# Tuning a minibinder against an ArsR family regulator

The target is a bacterial DNA-binding transcriptional regulator of the ArsR family. The site is mostly helical, with strands along one edge, and mixes hydrophobic side chains with charged ones. The binder is a 71-residue helical miniprotein.

Target sequence: MHADKQTSTGASHGPADTAPLVELDSPTVELAAEVFGMLADATRVRIVLVLSTGEHAVNDLAEAVGKTPASVSQHLAKLRLARIVATRQEGTRVFYRLINGHARRLVADAIFQAEHSVAGVGGADAIPPHHRNDDARGPVTAGDSDA

Starting binder: LSSLIRYIGSLPPDEFAEFLRDIVREFDVSPEAKRLARKFAAGEATDEDKERMLEELEKFKERLFAADAQQ

This is the structural model for those sequences.
Amino acid sequence: MHADKQTSTGASHGPADTAPLVELDSPTVELAAEVFGMLADATRVRIVLVLSTGEHAVNDLAEAVGKTPASVSQHLAKLRLARIVATRQEGTRVFYRLINGHARRLVADAIFQAEHSVAGVGGADAIPPHHRNDDARGPVTAGDSDA
Amino acid sequence: LSSLIRYIGSLPPDEFAEFLRDIVREFDVSPEAKRLARKFAAGEATDEDKERMLEELEKFKERLFAADAQQ
């Protein structure tokens, strides 16, 4: 006589058997939290978006985000300490740029999530205007390369 | 020291000196930070100078965020 004893699914299972994806006390976790803190401001988000299009001097950034150059300089100090931005000197002029693509991606994802939270109430599967495909806009003439 | 300032302190010496030169030129840092940055630019900074400089950067960071809290 056979006794098939199968423990069925679901009783005392849990995620306790899986290791965390990252060590919770890693110094990288604290560094990542500081990076989020440096981006946790609407003016700094706007600065990152403007710098995503190229290099800019402080006065250009100030005009673009509607703030004084002094205010923008304080924001740039935070982004500089976070190593999100770098500078290039050309004669007496200093230009700010993003060091790499990571800050742009972080900001873009945050905007996408925020727009989904608002648009999701307005209708199923609504696509926020900022995430439309760029095929809807005419590109610049072929053969030109802008920095 | 915060993790961010420790990370900055781990930069190669020439990159650290260049970073300090840029910070001092672009922003209103303390007189002690300006003095120390000149030592780094001259290649004359000691390990103690580096520890003091990282403390100055931490104070600068704290001032930036304290100004936000007042608003």
């Amino acid at each position: 006589m056979h006794a098939d004893k199968q423990t069925s699914t679901g009783a005392s299972h849990g995620p306790a058997d899986t290791a965390p994806l990252v060590e919770l006390d890693s110094p990288t976790v604290e560094l990542a939290a500081e990076v989020f803190g440096m981006l946790a401001d609407a003016t700094r988000v706007r600065i990152v978006l403007v710098l995503s299009t190229g290099e800019h001097a402080v006065n250009d950034l100030a005009e673009a985000v509607g703030k004084t150059p002094a205010s923008v300089s304080q924001h740039l100090a935070k982004l500089r300490l976070a190593r999100i931005v770098a500078t290039r000197q050309e004669g007496t002029r200093v230009f700010y740029r993003l060091i790499n693509g990571h800050a742009r991606r972080l900001v873009a994802d945050a905007i996408f999530q925020a727009e989904h939270s608002v648009a999701g109430v307005g209708g199923a599967d609504a696509i926020p205007p900022h995430h439309r495909n760029d095929d809807a806009r005419g590109p610049v003439t072929a053969g030109d390369s802008d920095a | 020291l915060s993790s961010l300032i420790r990370y900055i302190g781990s930069l190669p010496p020439d990159e650290f000196a260049e970073f300090l030169r840029d910070i001092v030129r672009e922003f209103d840092v303390s007189p002690e930070a300006k003095r120390l940055a000149r030592k780094f630019a001259a290649g004359e900074a000691t390990d103690e100078d580096k520890e003091r400089m990282l403390e100055e950067l931490e104070k600068f960071k704290e001032r930036l965020f304290a100004a936000d809290a007042q608003q």

All structures and changes in binding described here are computed, and none is measured. Each candidate makes one substitution in the baseline, meaning the best binder so far.

## Candidate 1

Lysine goes in place of Leu4, in the binder's first helix. The leucine rests against the target's Leu31, Glu34, Leu81 and Ala82 and has a backbone hydrogen bond to Glu34.

Predicted affinity decreases sharply. Lysine touches only Glu34 and Leu81, and the hydrogen bond disappears. A charge is probably costly to bury in this largely hydrophobic pocket, and Leu4 stays.

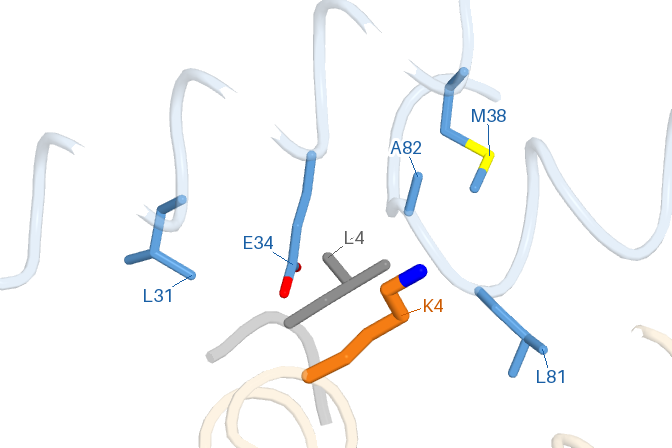
Lysine (orange) in place of Leu4 (gray), with target residues Leu31, Glu34, Leu81 and Ala82 in blue. Each close-up shows one of several predicted models, with close polar atoms joined by dashes; the text goes by what most predictions agree on, which may be fewer bonds.

## Candidate 2

Next is tryptophan in place of Phe65, a fourth-helix residue lying against the target's Met38 and Lys78.

This candidate is predicted to bind worse and is dropped. Tryptophan has the same partners, so the contacts do not explain the loss, though the larger ring may be awkward to accommodate.

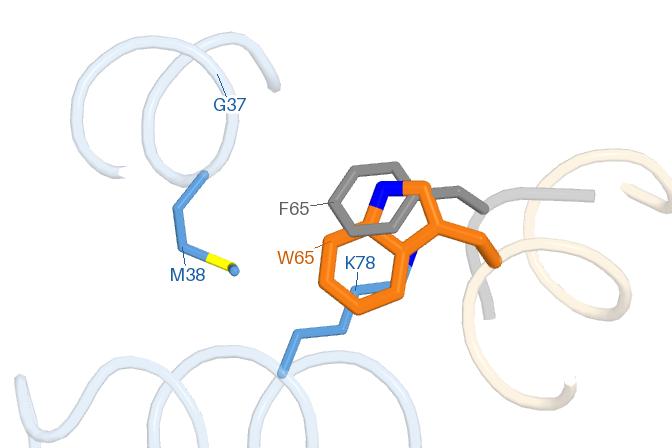
Tryptophan in place of Phe65, with the target's Gly37, Met38 and Lys78.

## Candidate 3

Tyrosine goes in place of Leu64, which touches the target's Ala77 and Lys78 from the fourth helix and has a backbone hydrogen bond to Lys78.

The result is a large predicted loss. Tyrosine keeps those contacts and adds the target's Gln74, but binder Leu4 loses its hydrogen bond to target Glu34, and binder Asp68 approaches the target's like-charged Asp41. The bulky ring may shift how the whole binder sits. Leucine is retained.

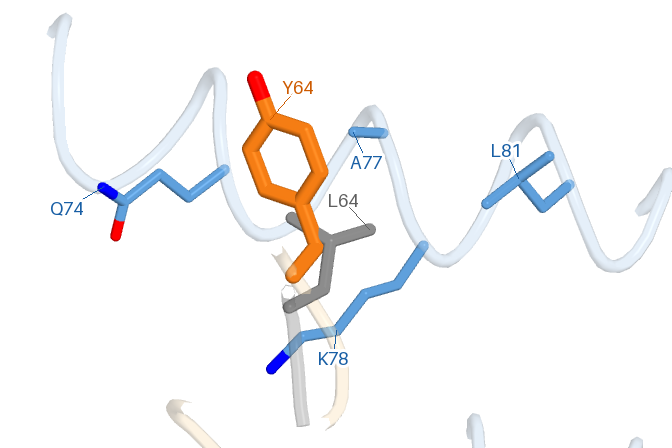
Tyrosine in place of Leu64, with the target's Gln74, Ala77 and Lys78.

## Candidate 4

In the second helix, tyrosine goes in place of Glu26, which touches Val94 and hydrogen-bonds to Tyr96 on the target's strands.

Predicted affinity is about the same, so the baseline stands. The ring lies against the target's Thr87 and Val94 and hydrogen-bonds to Gln89, apparently trading one set of contacts for a comparable one.

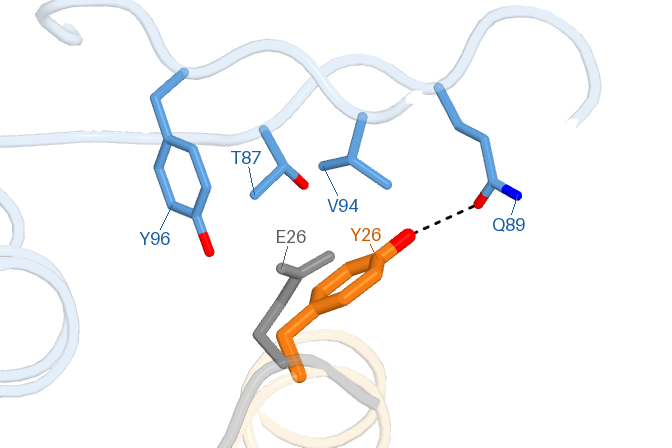
Tyrosine in place of Glu26, with the target's Thr87, Gln89, Val94 and Tyr96.

## Candidate 5

This candidate has tryptophan in place of Ile8, a first-helix residue touching the target's Leu81.

The substitution is predicted to destabilize the complex and is discarded. Tryptophan contacts the target's Leu81 and Arg83 and hydrogen-bonds to the Leu81 backbone, but binder Leu11 loses Arg83. The large ring probably gains its contacts at a neighbor's expense.

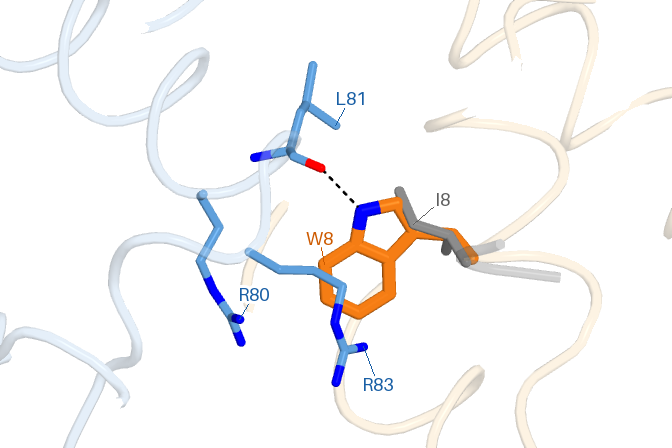
Tryptophan in place of Ile8, with the target's Arg80, Leu81 and Arg83.

## Candidate 6

Isoleucine goes in place of Leu4, in the pocket formed by the target's Leu31, Glu34, Leu81 and Ala82.

Predicted affinity increases, and Ile4 enters the baseline. It keeps all of leucine's contacts, including the backbone hydrogen bond, and also reaches the target's Met38. The two side chains are the same size, so branching closer to the backbone probably just fits this pocket better.

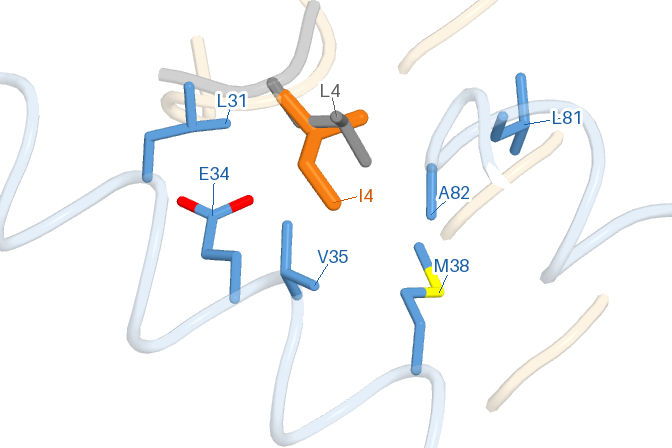
Isoleucine in place of Leu4, with the target's Leu31, Glu34, Met38, Leu81 and Ala82.

## Candidate 7

Here glutamate goes in place of Ile23, which leans on the target's Arg80 from the second helix.

A predicted loss follows, so Ile23 stays. Glutamate forms a salt bridge with Arg80 and hydrogen bonds with the target's Thr87. However, the binder's Asp22 loses its own bridge to Arg80, and its Phe19 loses contact there too. The new acid seems to compete for a partner that is already engaged.

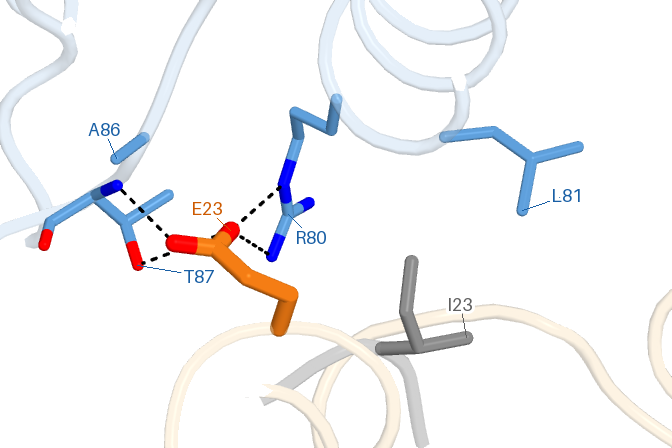
Glutamate in place of Ile23, with the target's Arg80, Ala86 and Thr87.

## Candidate 8

Lysine goes in place of Glu26, which in the current baseline forms a salt bridge with the target's Arg80 and a hydrogen bond with Thr87.

The candidate is predicted to bind worse and is set aside. Lysine touches the target's Thr87 and Val94 and hydrogen-bonds to Gln89, while binder Arg25 loses Gln89. Since uncharged tyrosine is tolerated here, the likely problem is a positive charge near arginines on both proteins.

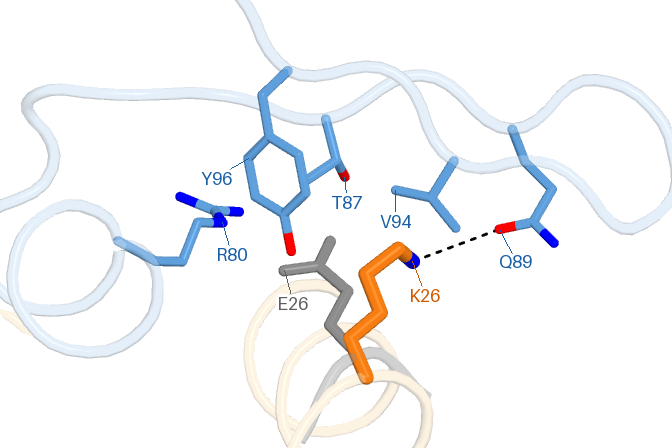
Lysine in place of Glu26, with the target's Arg80, Thr87, Gln89 and Val94.

## Candidate 9

Asparagine goes in place of Tyr7, a first-helix residue resting on the target's Leu31.

This is predicted to stabilize the complex, and Asn7 joins Ile4 in the baseline. Asparagine still touches Leu31, and binder Ile8 now reaches the target's Arg83. Removing the ring may let the helix settle more closely, although the contacts change too little to be sure.

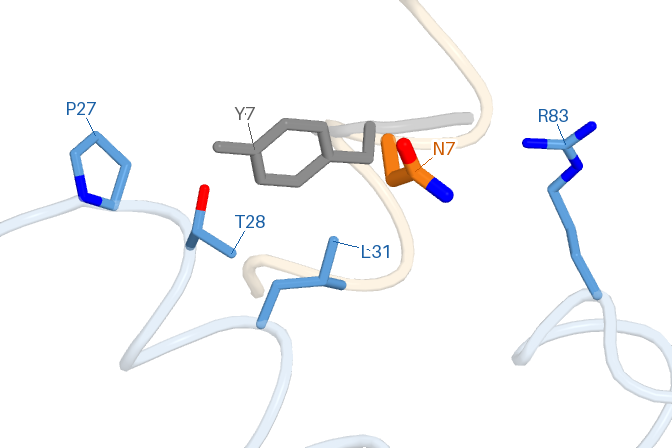
Asparagine in place of Tyr7, with the target's Pro27, Thr28, Leu31 and Arg83.

## Candidate 10

Next comes phenylalanine in place of Ile4, which now sits among the target's Glu34, Met38, Leu81 and Ala82.

Predicted affinity decreases steeply, and Ile4 remains. The ring adds contacts with the target's Leu31 and Val35, while binder Lys61 loses Met38. Phenylalanine probably overfills a pocket suited to leucine or isoleucine; touching more residues need not mean fitting better.

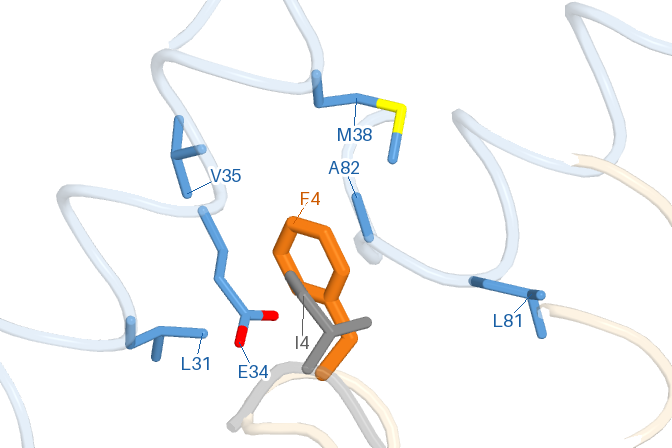
Phenylalanine in place of Ile4, with the target's Leu31, Glu34, Val35, Met38 and Leu81.

## Candidate 11

Valine goes in place of Phe27, a loop residue whose ring spans the target's Leu76, Ala77 and Arg80.

The predicted loss is large, so the baseline is unchanged. Valine only grazes Ala77, and the binder's Asp22 and Glu26 both lose their salt bridges to Arg80. The ring likely both covers this surface and holds the arginine where the acids can reach it.

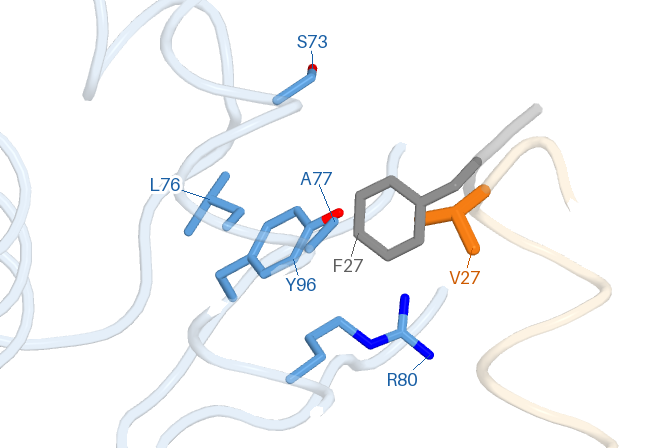
Valine in place of Phe27, with the target's Leu76, Ala77 and Arg80.

## Candidate 12

This time valine goes in place of Ile23, which touches the target's Arg80.

Predicted binding hardly changes, and Ile23 is kept. The shorter side chain makes only faint contact with Arg80, suggesting that this packing contributes little. That fits the idea that glutamate's trouble here comes from its charge.

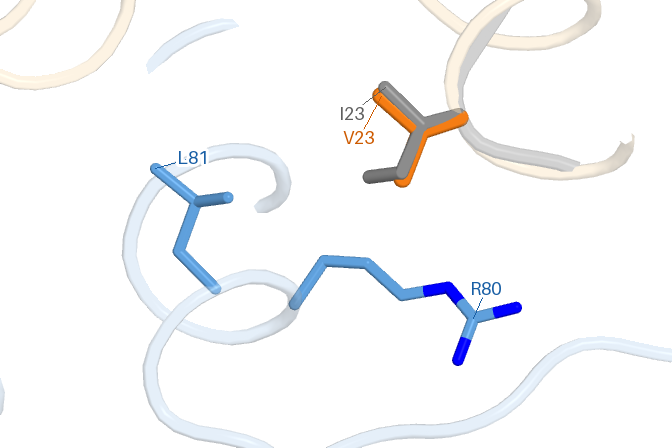
Valine in place of Ile23, with the target's Arg80 and Leu81.

## Candidate 13

In the fourth helix, tyrosine goes in place of Lys61, which lies along the target's Met38 and Leu81.

Predicted affinity decreases, so lysine stays. Tyrosine touches the same pair, but binder Ile4 loses Met38. A rigid ring may disturb the neighboring pocket where a flexible chain does not.

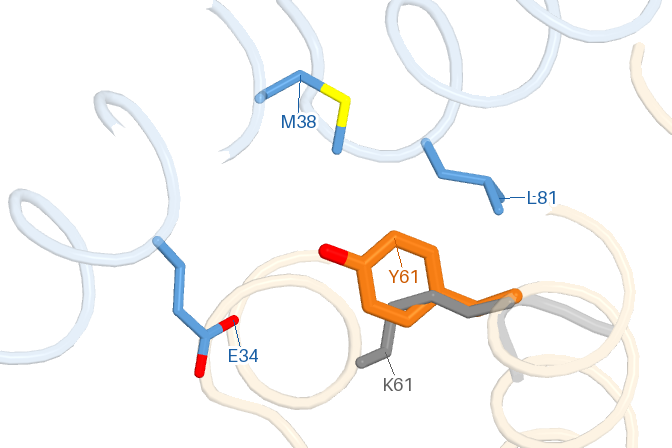
Tyrosine in place of Lys61, with the target's Glu34, Met38 and Leu81.

## Candidate 14

Valine goes in place of Phe60, a fourth-helix residue covering the target's Ala77 and Leu81.

This candidate is predicted to bind much worse and is dropped. Valine scarcely reaches Leu81, and the binder's Ile23 and Phe27 lose the target's Arg80 and Leu76, respectively. The ring probably supports nearby binder side chains as well as burying target surface.

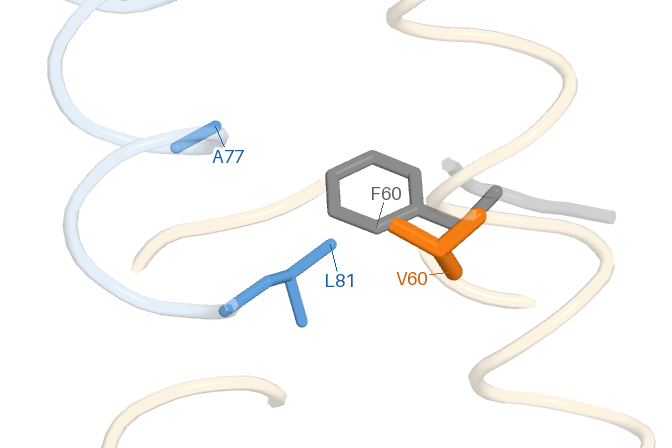
Valine in place of Phe60, with the target's Ala77 and Leu81.

## Candidate 15

Tyrosine goes in place of Phe27, the loop residue against the target's Leu76, Ala77 and Arg80.

There is no clear predicted gain or loss, and Phe27 remains. Tyrosine keeps Ala77 and Arg80, gives up Leu76, and hydrogen-bonds to the target's Tyr96 and Ala77 backbone. Binder Glu26 loses its own bond to Tyr96. Keeping the ring appears to matter more than adding a hydroxyl.

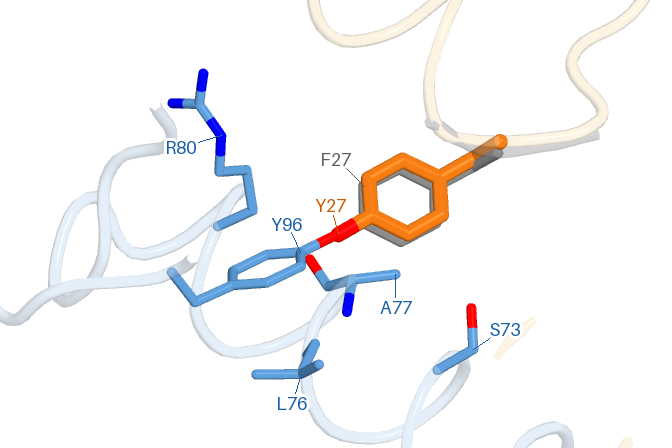
Tyrosine in place of Phe27, with the target's Leu76, Ala77, Arg80 and Tyr96.

## Candidate 16

Glutamine goes in place of Glu26, which pairs with the target's Arg80 and hydrogen-bonds to its Thr87 and Tyr96.

Predicted affinity holds roughly level, leaving the baseline as it is. Glutamine keeps both hydrogen bonds without the salt bridge, so that bridge seems to be worth little.

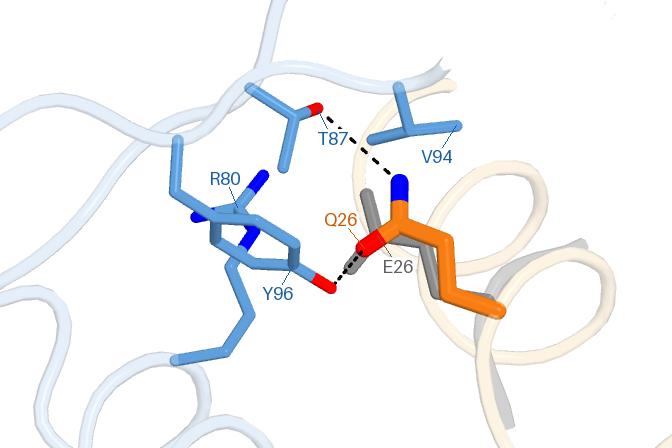
Glutamine in place of Glu26, with the target's Arg80, Thr87 and Tyr96.

## Candidate 17

Aspartate goes in place of Phe65, whose ring contacts the target's Met38 and Lys78.

The candidate is predicted to bind better, and Asp65 is carried forward. It gives up Met38 and forms a salt bridge with Lys78. Binder Asp68 gains a bridge to the target's Arg44, although it also nears the target's Asp41. Taken with the tryptophan result, this suggests that the basic edge of the site rewards complementary charge over aromatic bulk.

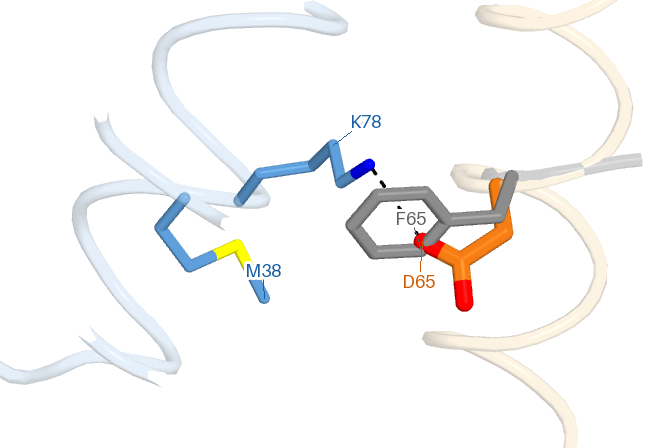
Aspartate in place of Phe65, with the target's Met38 and Lys78.

## Candidate 18

Glutamine in place of Glu26 is tried on the new baseline, where the glutamate bridges to the target's Arg80, hydrogen-bonds to Thr87 and touches Val94.

Predicted binding is again essentially unchanged, and Glu26 stays. Glutamine touches Thr87 and hydrogen-bonds to the target's Tyr96, a further sign that negative charge is optional here.

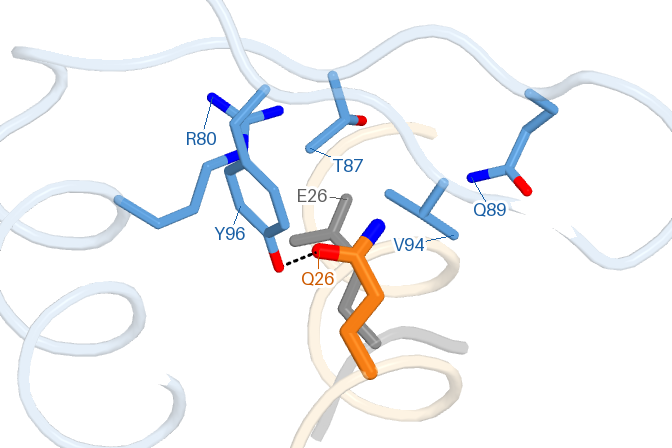
Glutamine in place of Glu26, with the target's Arg80, Thr87, Val94 and Tyr96.

## Candidate 19

Proline goes in place of Ser3, which touches the target's Glu30, Leu31 and Glu34 and hydrogen-bonds to Glu34 through both backbone and side chain.

Predicted affinity stays about the same, so serine is retained. Proline keeps the packing but loses both hydrogen bonds. Those bonds may add little, or proline's rigidity, often tolerated at the start of a helix, may compensate.

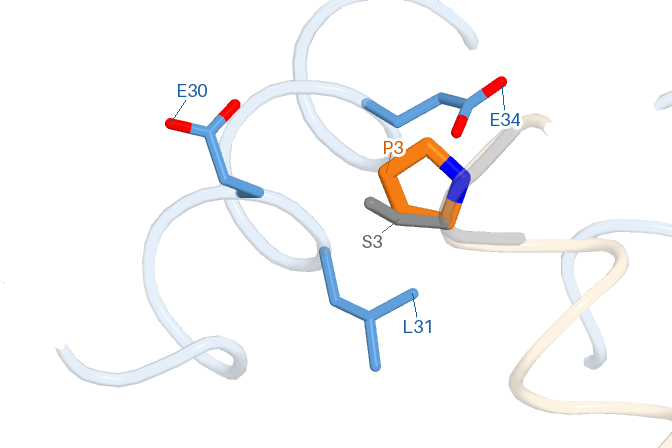
Proline in place of Ser3, with the target's Glu30, Leu31 and Glu34.

## The resulting binder

The best design is candidate 17, with isoleucine in place of Leu4, asparagine in place of Tyr7 and aspartate in place of Phe65. It is predicted to bind far better than the starting binder, and its interface is modelled with confidence.

Final binder: LSSIIRNIGSLPPDEFAEFLRDIVREFDVSPEAKRLARKFAAGEATDEDKERMLEELEKFKERLDAADAQQ

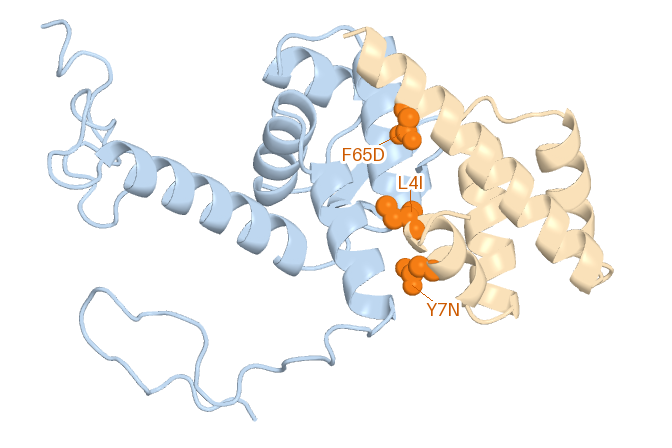
The final complex, with the target in pale blue, the binder in pale orange and the substituted side chains as orange spheres.

## What this target wants from a binder

The predictions favor a closely fitted hydrophobic center around the target's Ala77 and Leu81, carried by binder positions 4, 27, 60 and 64. Position 4 does best with a medium, branched hydrophobic side chain, especially isoleucine. Positions 27 and 60 favor aromatic rings over valine, with phenylalanine or tyrosine serving at 27, while 64 prefers leucine to tyrosine.

Around that center, the predictions favor polar binder residues: a compact asparagine at 7, and aspartate at 65 facing the target's Lys78. Binder positions 3, 23 and 26 have some latitude, accepting proline, valine, and glutamine or tyrosine, respectively.

The predictions argue against positive charge at 4 or 26, an acid at 23, and bulkier aromatic replacements at 4, 8, 61, 64 or 65. Several of these make new contacts yet lower predicted affinity, so judge each substitution by what its neighbors lose as well as by what it gains.